# Designing a minibinder against an Iodobacter DUF3261 protein

Target sequence: MVLILALLSACTNQVPATSLPLLRLAPGAFSGAMPLSLSQRLTVTPLPASRGETNTPAKNLDALLEISPDQVQLAGFALGQRILTVSWDGQSLTSSRHALLPKEVDEQRVLRDVQLVYWPLATIQTALPAGWALNEEGGVRTLTQGLQTIITIRYHAEPRWAGQTELENALEHYRLVIDSKETP

Starting binder: DEDFNTFSLDDLDKYLKKNGASPSDFFSFPDGDDDDSSSEKREKFKRLVRKYFRLYRKKKKKKKKQ

Structure prediction before any mutation:
């Protein structure tokens, strides 16, 4: 009887009420000099979604990201292995995943976050569906749905890809820290 | 040319092996253990992956033209 109650407590429903919009922006709408080649460390820290949830340790991914007029390309590496490739050409997303990559890691999410962080504000605003807004003030970019803040992005470098950027996603419950530098 | 059919982990792995490189050579921000040999391997690895990216773009443009 006690075991049954413990199992039921562990099976909490986590279905989200709202889904974030997908961003499918043209690679050429990036406003920096292209091609831009970046060495990055991506650190993802899950945030508790509800009271009583166990804290999950941060995870790291080393990446090479290249933005060119006709493609966005990324290769991710962890534990001495290739674990992710992504290519976005403005119409089709091509990706490949290692079996060790957690199923919750989604290449659409990777592309969305890269776009939210680095693409021009006006380009993103034009692509957002009704009820969503992106605003920027004082080195902080905020994505909202109605009155709710969904994503907060804090930039600590200029240009934005030559240092650290922090992204907090209140809907999907994670913090992302991007340490980035140009690769000559 | 066949190495770039799908821009996949398998294609990248074949390319890196063909050029004598390993993902273990790459750390974006190395801490404390960076000697001249490790730094050289890391820079070579980055150049190879960037070359792989360029070759894939070139192949895609060539197929589109034809």

The target is a DUF3261 domain-containing protein from Iodobacter, possibly just one domain of it. The site lies mostly on β-strands, where the target's hydrophobic Leu64, Phe77 and Ile83 sit among polar residues such as Glu66 and Gln73. The 66-residue binder meets it with two helices and stretches of loop.

The structures and binding effects described here, however plausible, are computed predictions rather than measurements. Each trial is compared with the baseline, the best design so far.

## Trial 1: Positions 27 and 28

Two loop mutations, phenylalanine 27 to tyrosine and serine 28 to proline, give higher predicted affinity. Binder Ser28 hydrogen-bonds to the backbone of target Gln40. Proline gives up that bond but adds packing against target Ser39, while retaining contact with Gln40 and Asp62 and a backbone hydrogen bond to Lys181. Binder Tyr27, replacing a residue that only grazes the target, makes no lasting contact.

Proline may stiffen the loop in a useful shape, although the pair cannot be separated here. Both mutations enter the baseline.

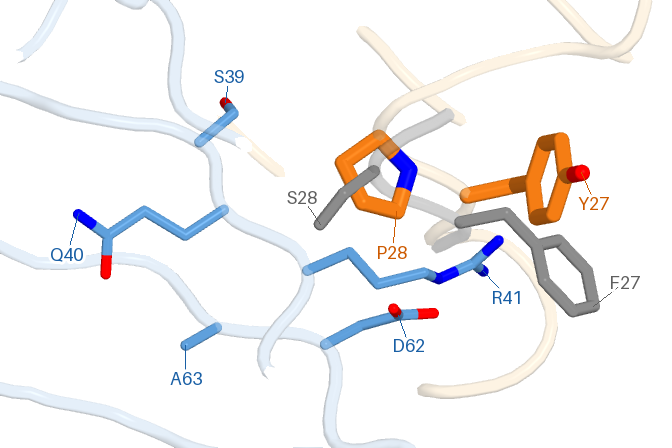
Serine 28 to proline and phenylalanine 27 to tyrosine near target Ser39, Gln40 and Asp62, with old side chains gray, new ones orange and target residues blue. The close-ups each come from a single predicted structure, whose polar contacts are dashed; the text follows the consensus of the predictions, so the two can differ.

## Trial 2: Positions 12 and 23

With leucine 12 to phenylalanine and proline 23 to serine, the design comes out behind in the prediction. In the first helix, binder Phe12 reaches beyond target Phe77 to Ala75, Ile83 and Thr85. In the loop, binder Ser23 keeps target Phe77 and gains Ile83, but loses proline's packing on Gly80, Gln81 and Arg82. Binder Leu9 also sheds contacts. The larger ring may displace its neighbours, or serine may loosen the loop.

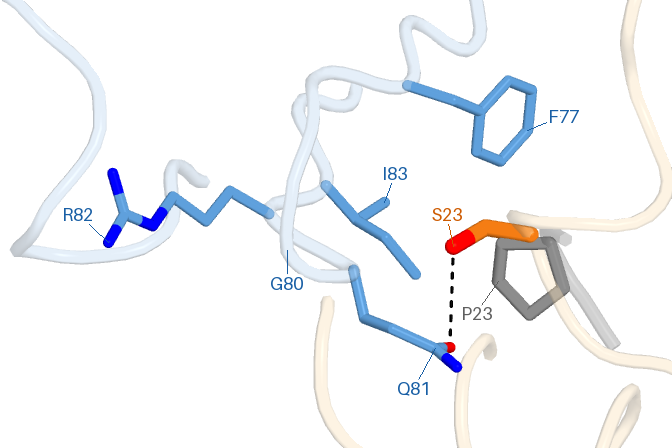
Proline 23 to serine beside target Phe77 and Gly80 through Ile83.

## Trial 3: Position 7

Changing phenylalanine 7 to isoleucine leaves predicted affinity about level. This loop phenylalanine lies against target Gln73, Thr85, Val86 and Ser87, with a backbone hydrogen bond to Thr85. Isoleucine holds none of these steadily. Binder Leu9 shifts toward target Thr85, Thr94 and Ser95, which may compensate. The baseline keeps Phe7.

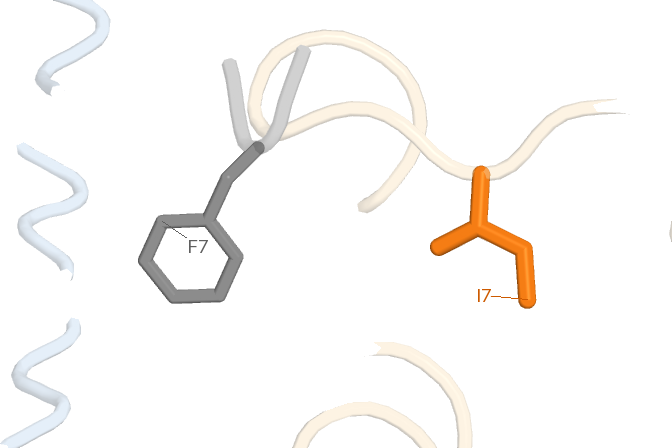
Phenylalanine 7 to isoleucine, with the old binder laid onto the new pose and no target residue close enough to draw.

## Trial 4: Position 27

Tyrosine 27 to lysine makes no appreciable difference to the prediction. Neither side chain settles against the target, which probably explains why a positive charge can replace an aromatic ring. This also hints that Pro28 matters more to the first trial's gain. Tyr27 stays.

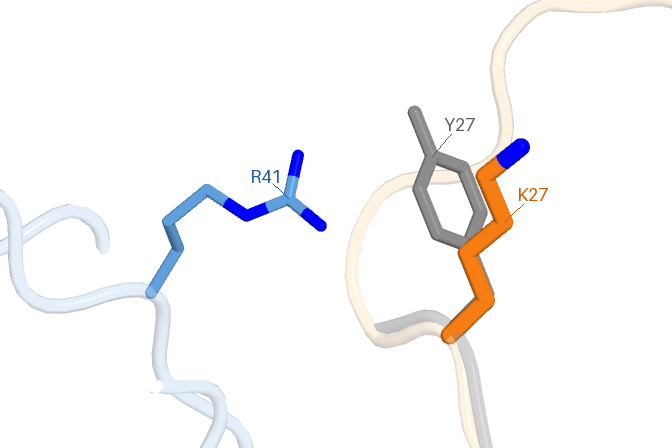
Tyrosine 27 to lysine near target Arg41.

## Trial 5: Positions 24 and 53

Predicted affinity is essentially unchanged by serine 24 to glycine together with phenylalanine 53 to tyrosine. The loop loses a faint contact with target Gly80. In the second helix, binder Tyr53 preserves the ring's packing on target Leu64, Glu66, Gln73, Leu74 and Ala75, and adds hydrogen bonds to the backbone of Leu64 and Ala75. Those bonds may merely repay the cost of stripping water from the hydroxyl. Neither mutation is kept.

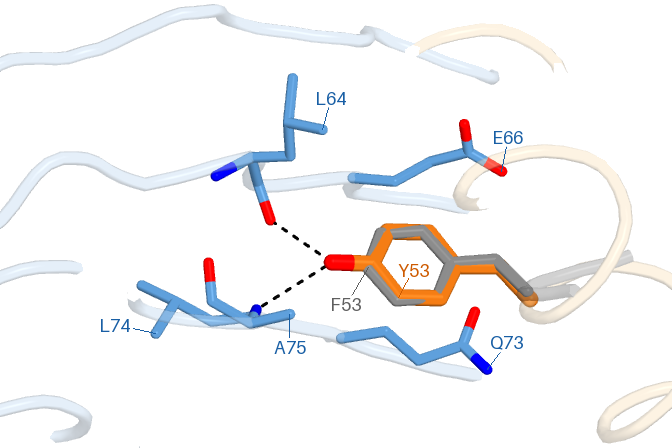
Phenylalanine 53 to tyrosine among target Leu64, Glu66, Gln73, Leu74 and Ala75.

## Trial 6: Position 9

Leucine 9 to isoleucine, in the first helix, comes out ahead in the prediction. Both residues pack against target Ile83, Leu84, Ser96, Arg97 and His98, and form a backbone hydrogen bond to Ser96. Isoleucine loses contact with target Arg82. Binder Asp13 and Pro23 also leave Arg82 for Ile83, at the expense of Asp13's salt bridge.

The β-branched side chain may seat this region better around target Ile83, and an exposed salt bridge is often worth little. Ile9 joins the baseline.

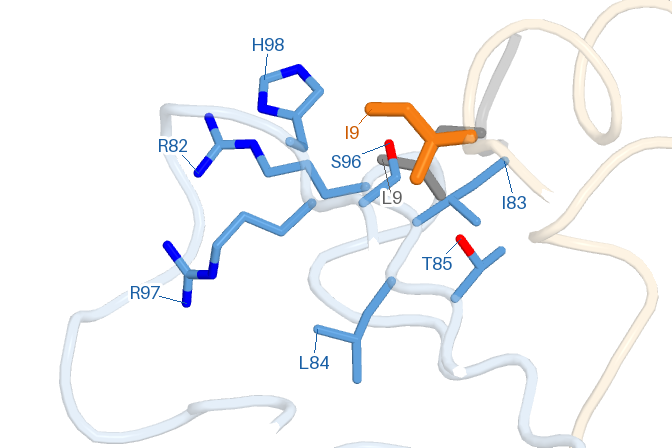
Leucine 9 to isoleucine beside target Arg82 through Thr85 and Ser96 through His98.

## Trial 7: Positions 53 and 60

Combining phenylalanine 53 to isoleucine with lysine 60 to proline makes predicted affinity much lower. Binder Ile53 touches only target Glu66 and Gln73, abandoning hydrophobic Leu64, Leu74 and Ala75. Binder Pro60 loses lysine's salt bridge to target Asp89 and may distort the second helix, since proline has no backbone NH to donate. Either mutation could be responsible.

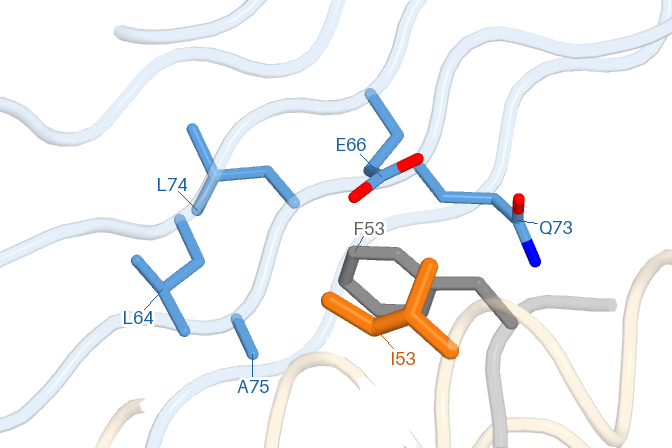
Phenylalanine 53 to isoleucine near target Leu64, Glu66, Gln73, Leu74 and Ala75.

## Trial 8: Positions 25 and 61

The design carrying aspartate 25 to asparagine and lysine 61 to arginine falls behind in the prediction. Loop position 25 has no stable contact in either form, and binder Arg61 preserves the second helix's salt bridge to target Asp70. Binder Phe45 loses target Leu64, but the contacts offer no clear explanation.

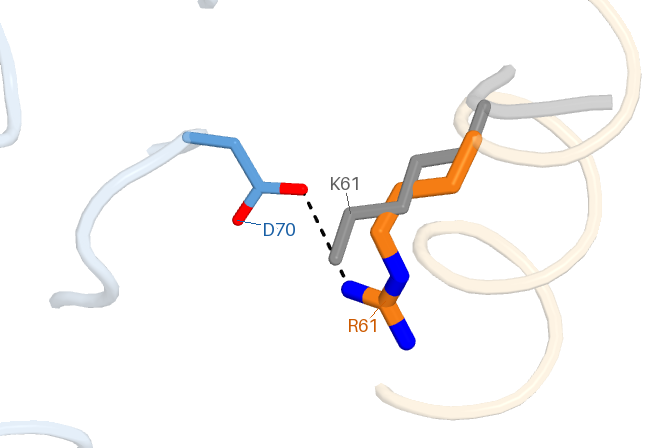
Lysine 61 to arginine beside target Asp70.

## Trial 9: Position 23

Predicted affinity is lower for proline 23 to leucine. Leucine keeps target Gln81 and Ile83 but loses Phe77, while binder Ile9, Asp13 and Phe26 each give up some packing. Serine here was also part of a design that fell behind, so proline's constraint on the loop may matter more than hydrophobic bulk.

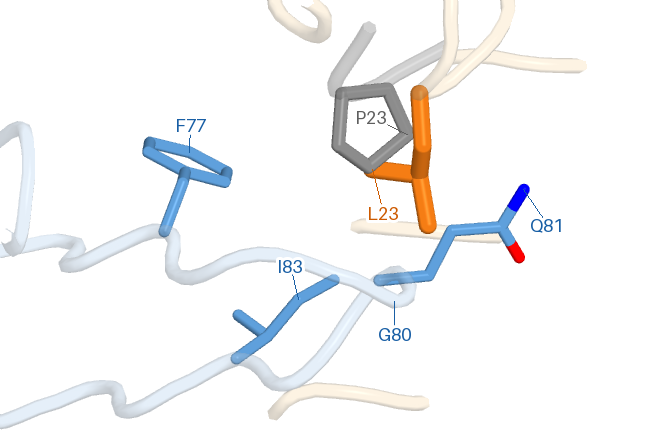
Proline 23 to leucine near target Phe77, Gly80, Gln81 and Ile83.

## Trial 10: Positions 27 and 56

Tyrosine 27 to proline, paired with tyrosine 56 to histidine, comes out far behind in the prediction. Position 27 only brushes target Asp62 in either form. In the second helix, binder His56 replaces tyrosine's packing on target Gln71 with glancing contacts. Binder Leu12 also loses target Phe77, and binder Asp13 and Pro23 lose target Ile83. The smaller ring may fit poorly, or a second consecutive proline may misshape the loop.

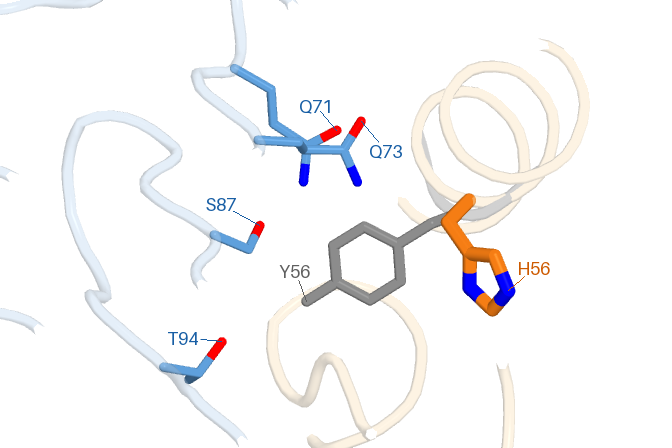
Tyrosine 56 to histidine near target Gln71, Gln73, Ser87 and Thr94.

## Trial 11: Positions 7 and 26

Predicted affinity is far lower after phenylalanine 7 to leucine and phenylalanine 26 to valine. Binder Leu7 retains only packing on target Thr85. Binder Val26 loses the ring's hold on target Asp62, Ala63, Leu64 and Phe77, and nearby binder Pro28 slips off target Ser39 and Gln40. Because isoleucine is tolerated at position 7, the loss of Phe26 is the likelier cause, though it is not tested alone.

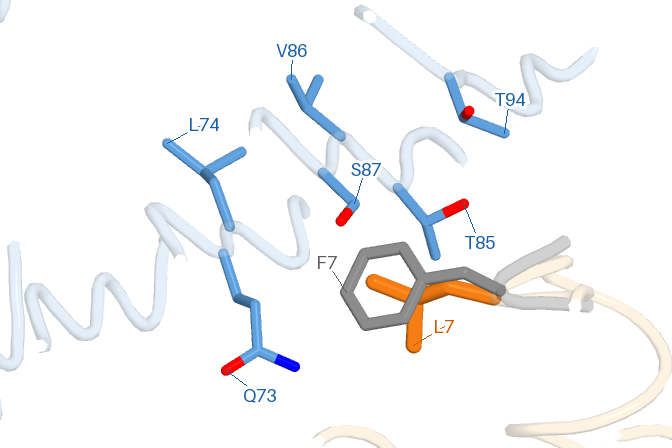
Phenylalanine 7 to leucine near target Gln73, Thr85, Val86 and Ser87.

## Trial 12: Position 7

Phenylalanine 7 to tryptophan puts the design far behind in the prediction. The binder cannot be placed reliably, so its new contacts are unknown. The double ring may be too large for phenylalanine's place beside target Gln73 and Thr85 through Ser87.

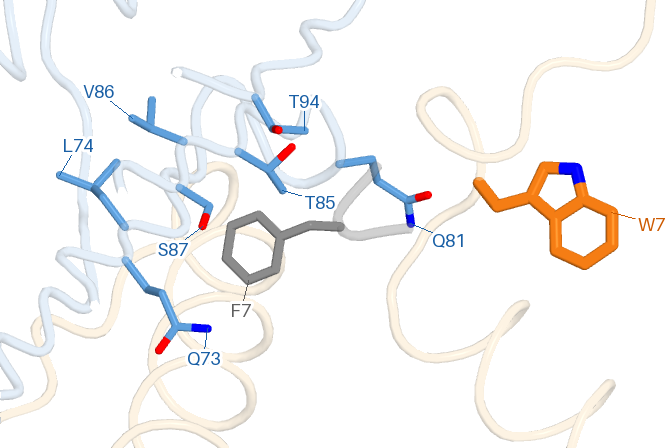
Phenylalanine 7 to tryptophan, laid onto the earlier design's pose near target Gln73 and Thr85 through Ser87.

## Trial 13: Positions 24 and 53

Together, serine 24 to glutamine and phenylalanine 53 to histidine yield lower predicted affinity. Binder Gln24 packs against target Gly80 but loses the backbone hydrogen bond that Ser24 makes in the current baseline. Binder His53 gains a hydrogen bond to target Glu66 while losing Leu64 and Ala75. The new polar bond may be a poor exchange for hydrophobic packing, although Gln24 could contribute too.

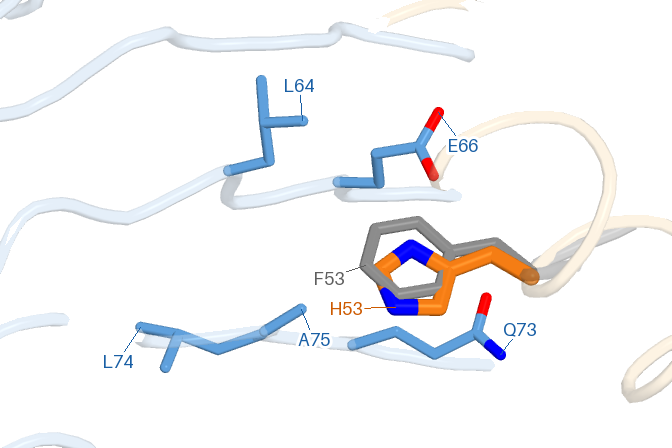
Phenylalanine 53 to histidine near target Leu64, Glu66, Gln73, Leu74 and Ala75.

## Trial 14: Positions 12 and 53

With leucine 12 to isoleucine and phenylalanine 53 to aspartate, predicted affinity is much lower. No dependable pose emerges. Aspartate would put a negative charge on a largely hydrophobic patch beside target Glu66, a plausible cause, but isoleucine might also disturb binder Leu12's contact with target Phe77.

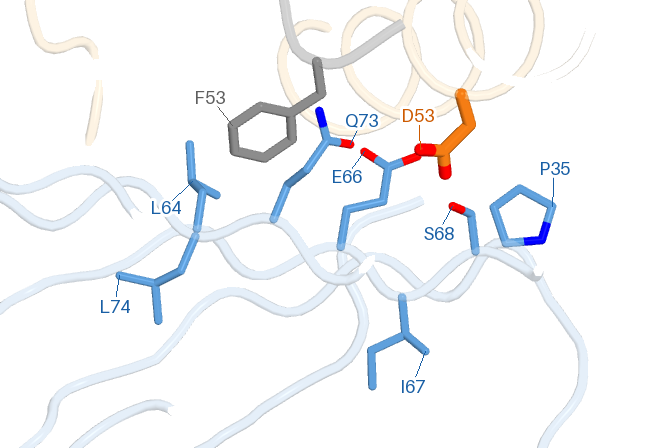
Phenylalanine 53 to aspartate, laid onto the earlier design's pose near target Leu64, Glu66 and Gln73.

## Trial 15: Position 24

Serine 24 to lysine comes out roughly even in the prediction. Lysine preserves the backbone hydrogen bond to target Gly80 and adds packing there, while binder Pro28 and Phe45 lose some contact. A bond between backbones can survive a change of side chain, which may explain the tolerance. Ser24 stays.

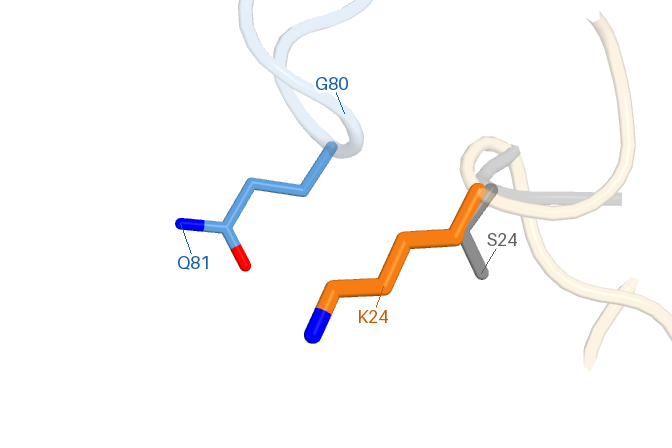
Serine 24 to lysine beside target Gly80 and Gln81.

## The resulting design

The best design comes from trial 6 and carries leucine 9 to isoleucine, phenylalanine 27 to tyrosine and serine 28 to proline. Its interface is confidently modelled, and its predicted affinity is higher than that of the starting binder.

Final sequence: DEDFNTFSIDDLDKYLKKNGASPSDFYPFPDGDDDDSSSEKREKFKRLVRKYFRLYRKKKKKKKKQ

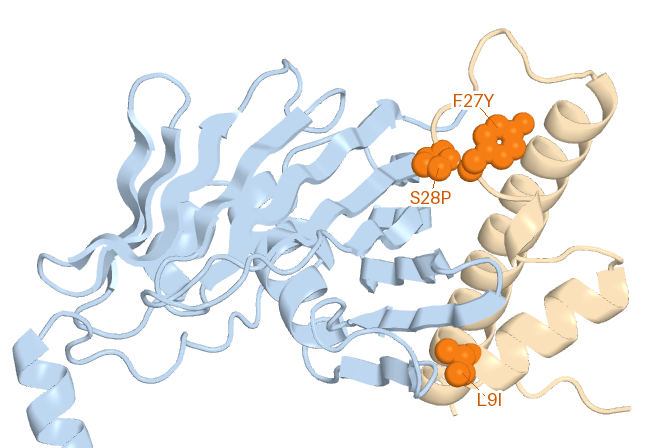
The final complex, with the target pale blue, the binder pale orange and side chains that differ from the start as orange spheres.

## What the target wants

The predictions favor aromatic rings over the target's hydrophobic strands: phenylalanine or tyrosine at binder position 53, and probably phenylalanine at 26. They prefer isoleucine to leucine at 9, beside target Ile83 and Leu84, and favor proline at 23 and probably 28. Position 7 accepts phenylalanine or isoleucine, while 24 and 27 allow some variety.

Binder Phe29, Phe45 and Val49 supply further packing, and Arg50 and Arg57 make polar contacts, but none is tested. Binder Lys60 and Lys61 pair with target Asp89 and Asp70.

The predictions argue against tryptophan at 7 and leucine at 23. On the weaker evidence of paired mutations, they also discourage smaller or charged residues at 53, valine at 26, histidine at 56 and proline at 27 or 60.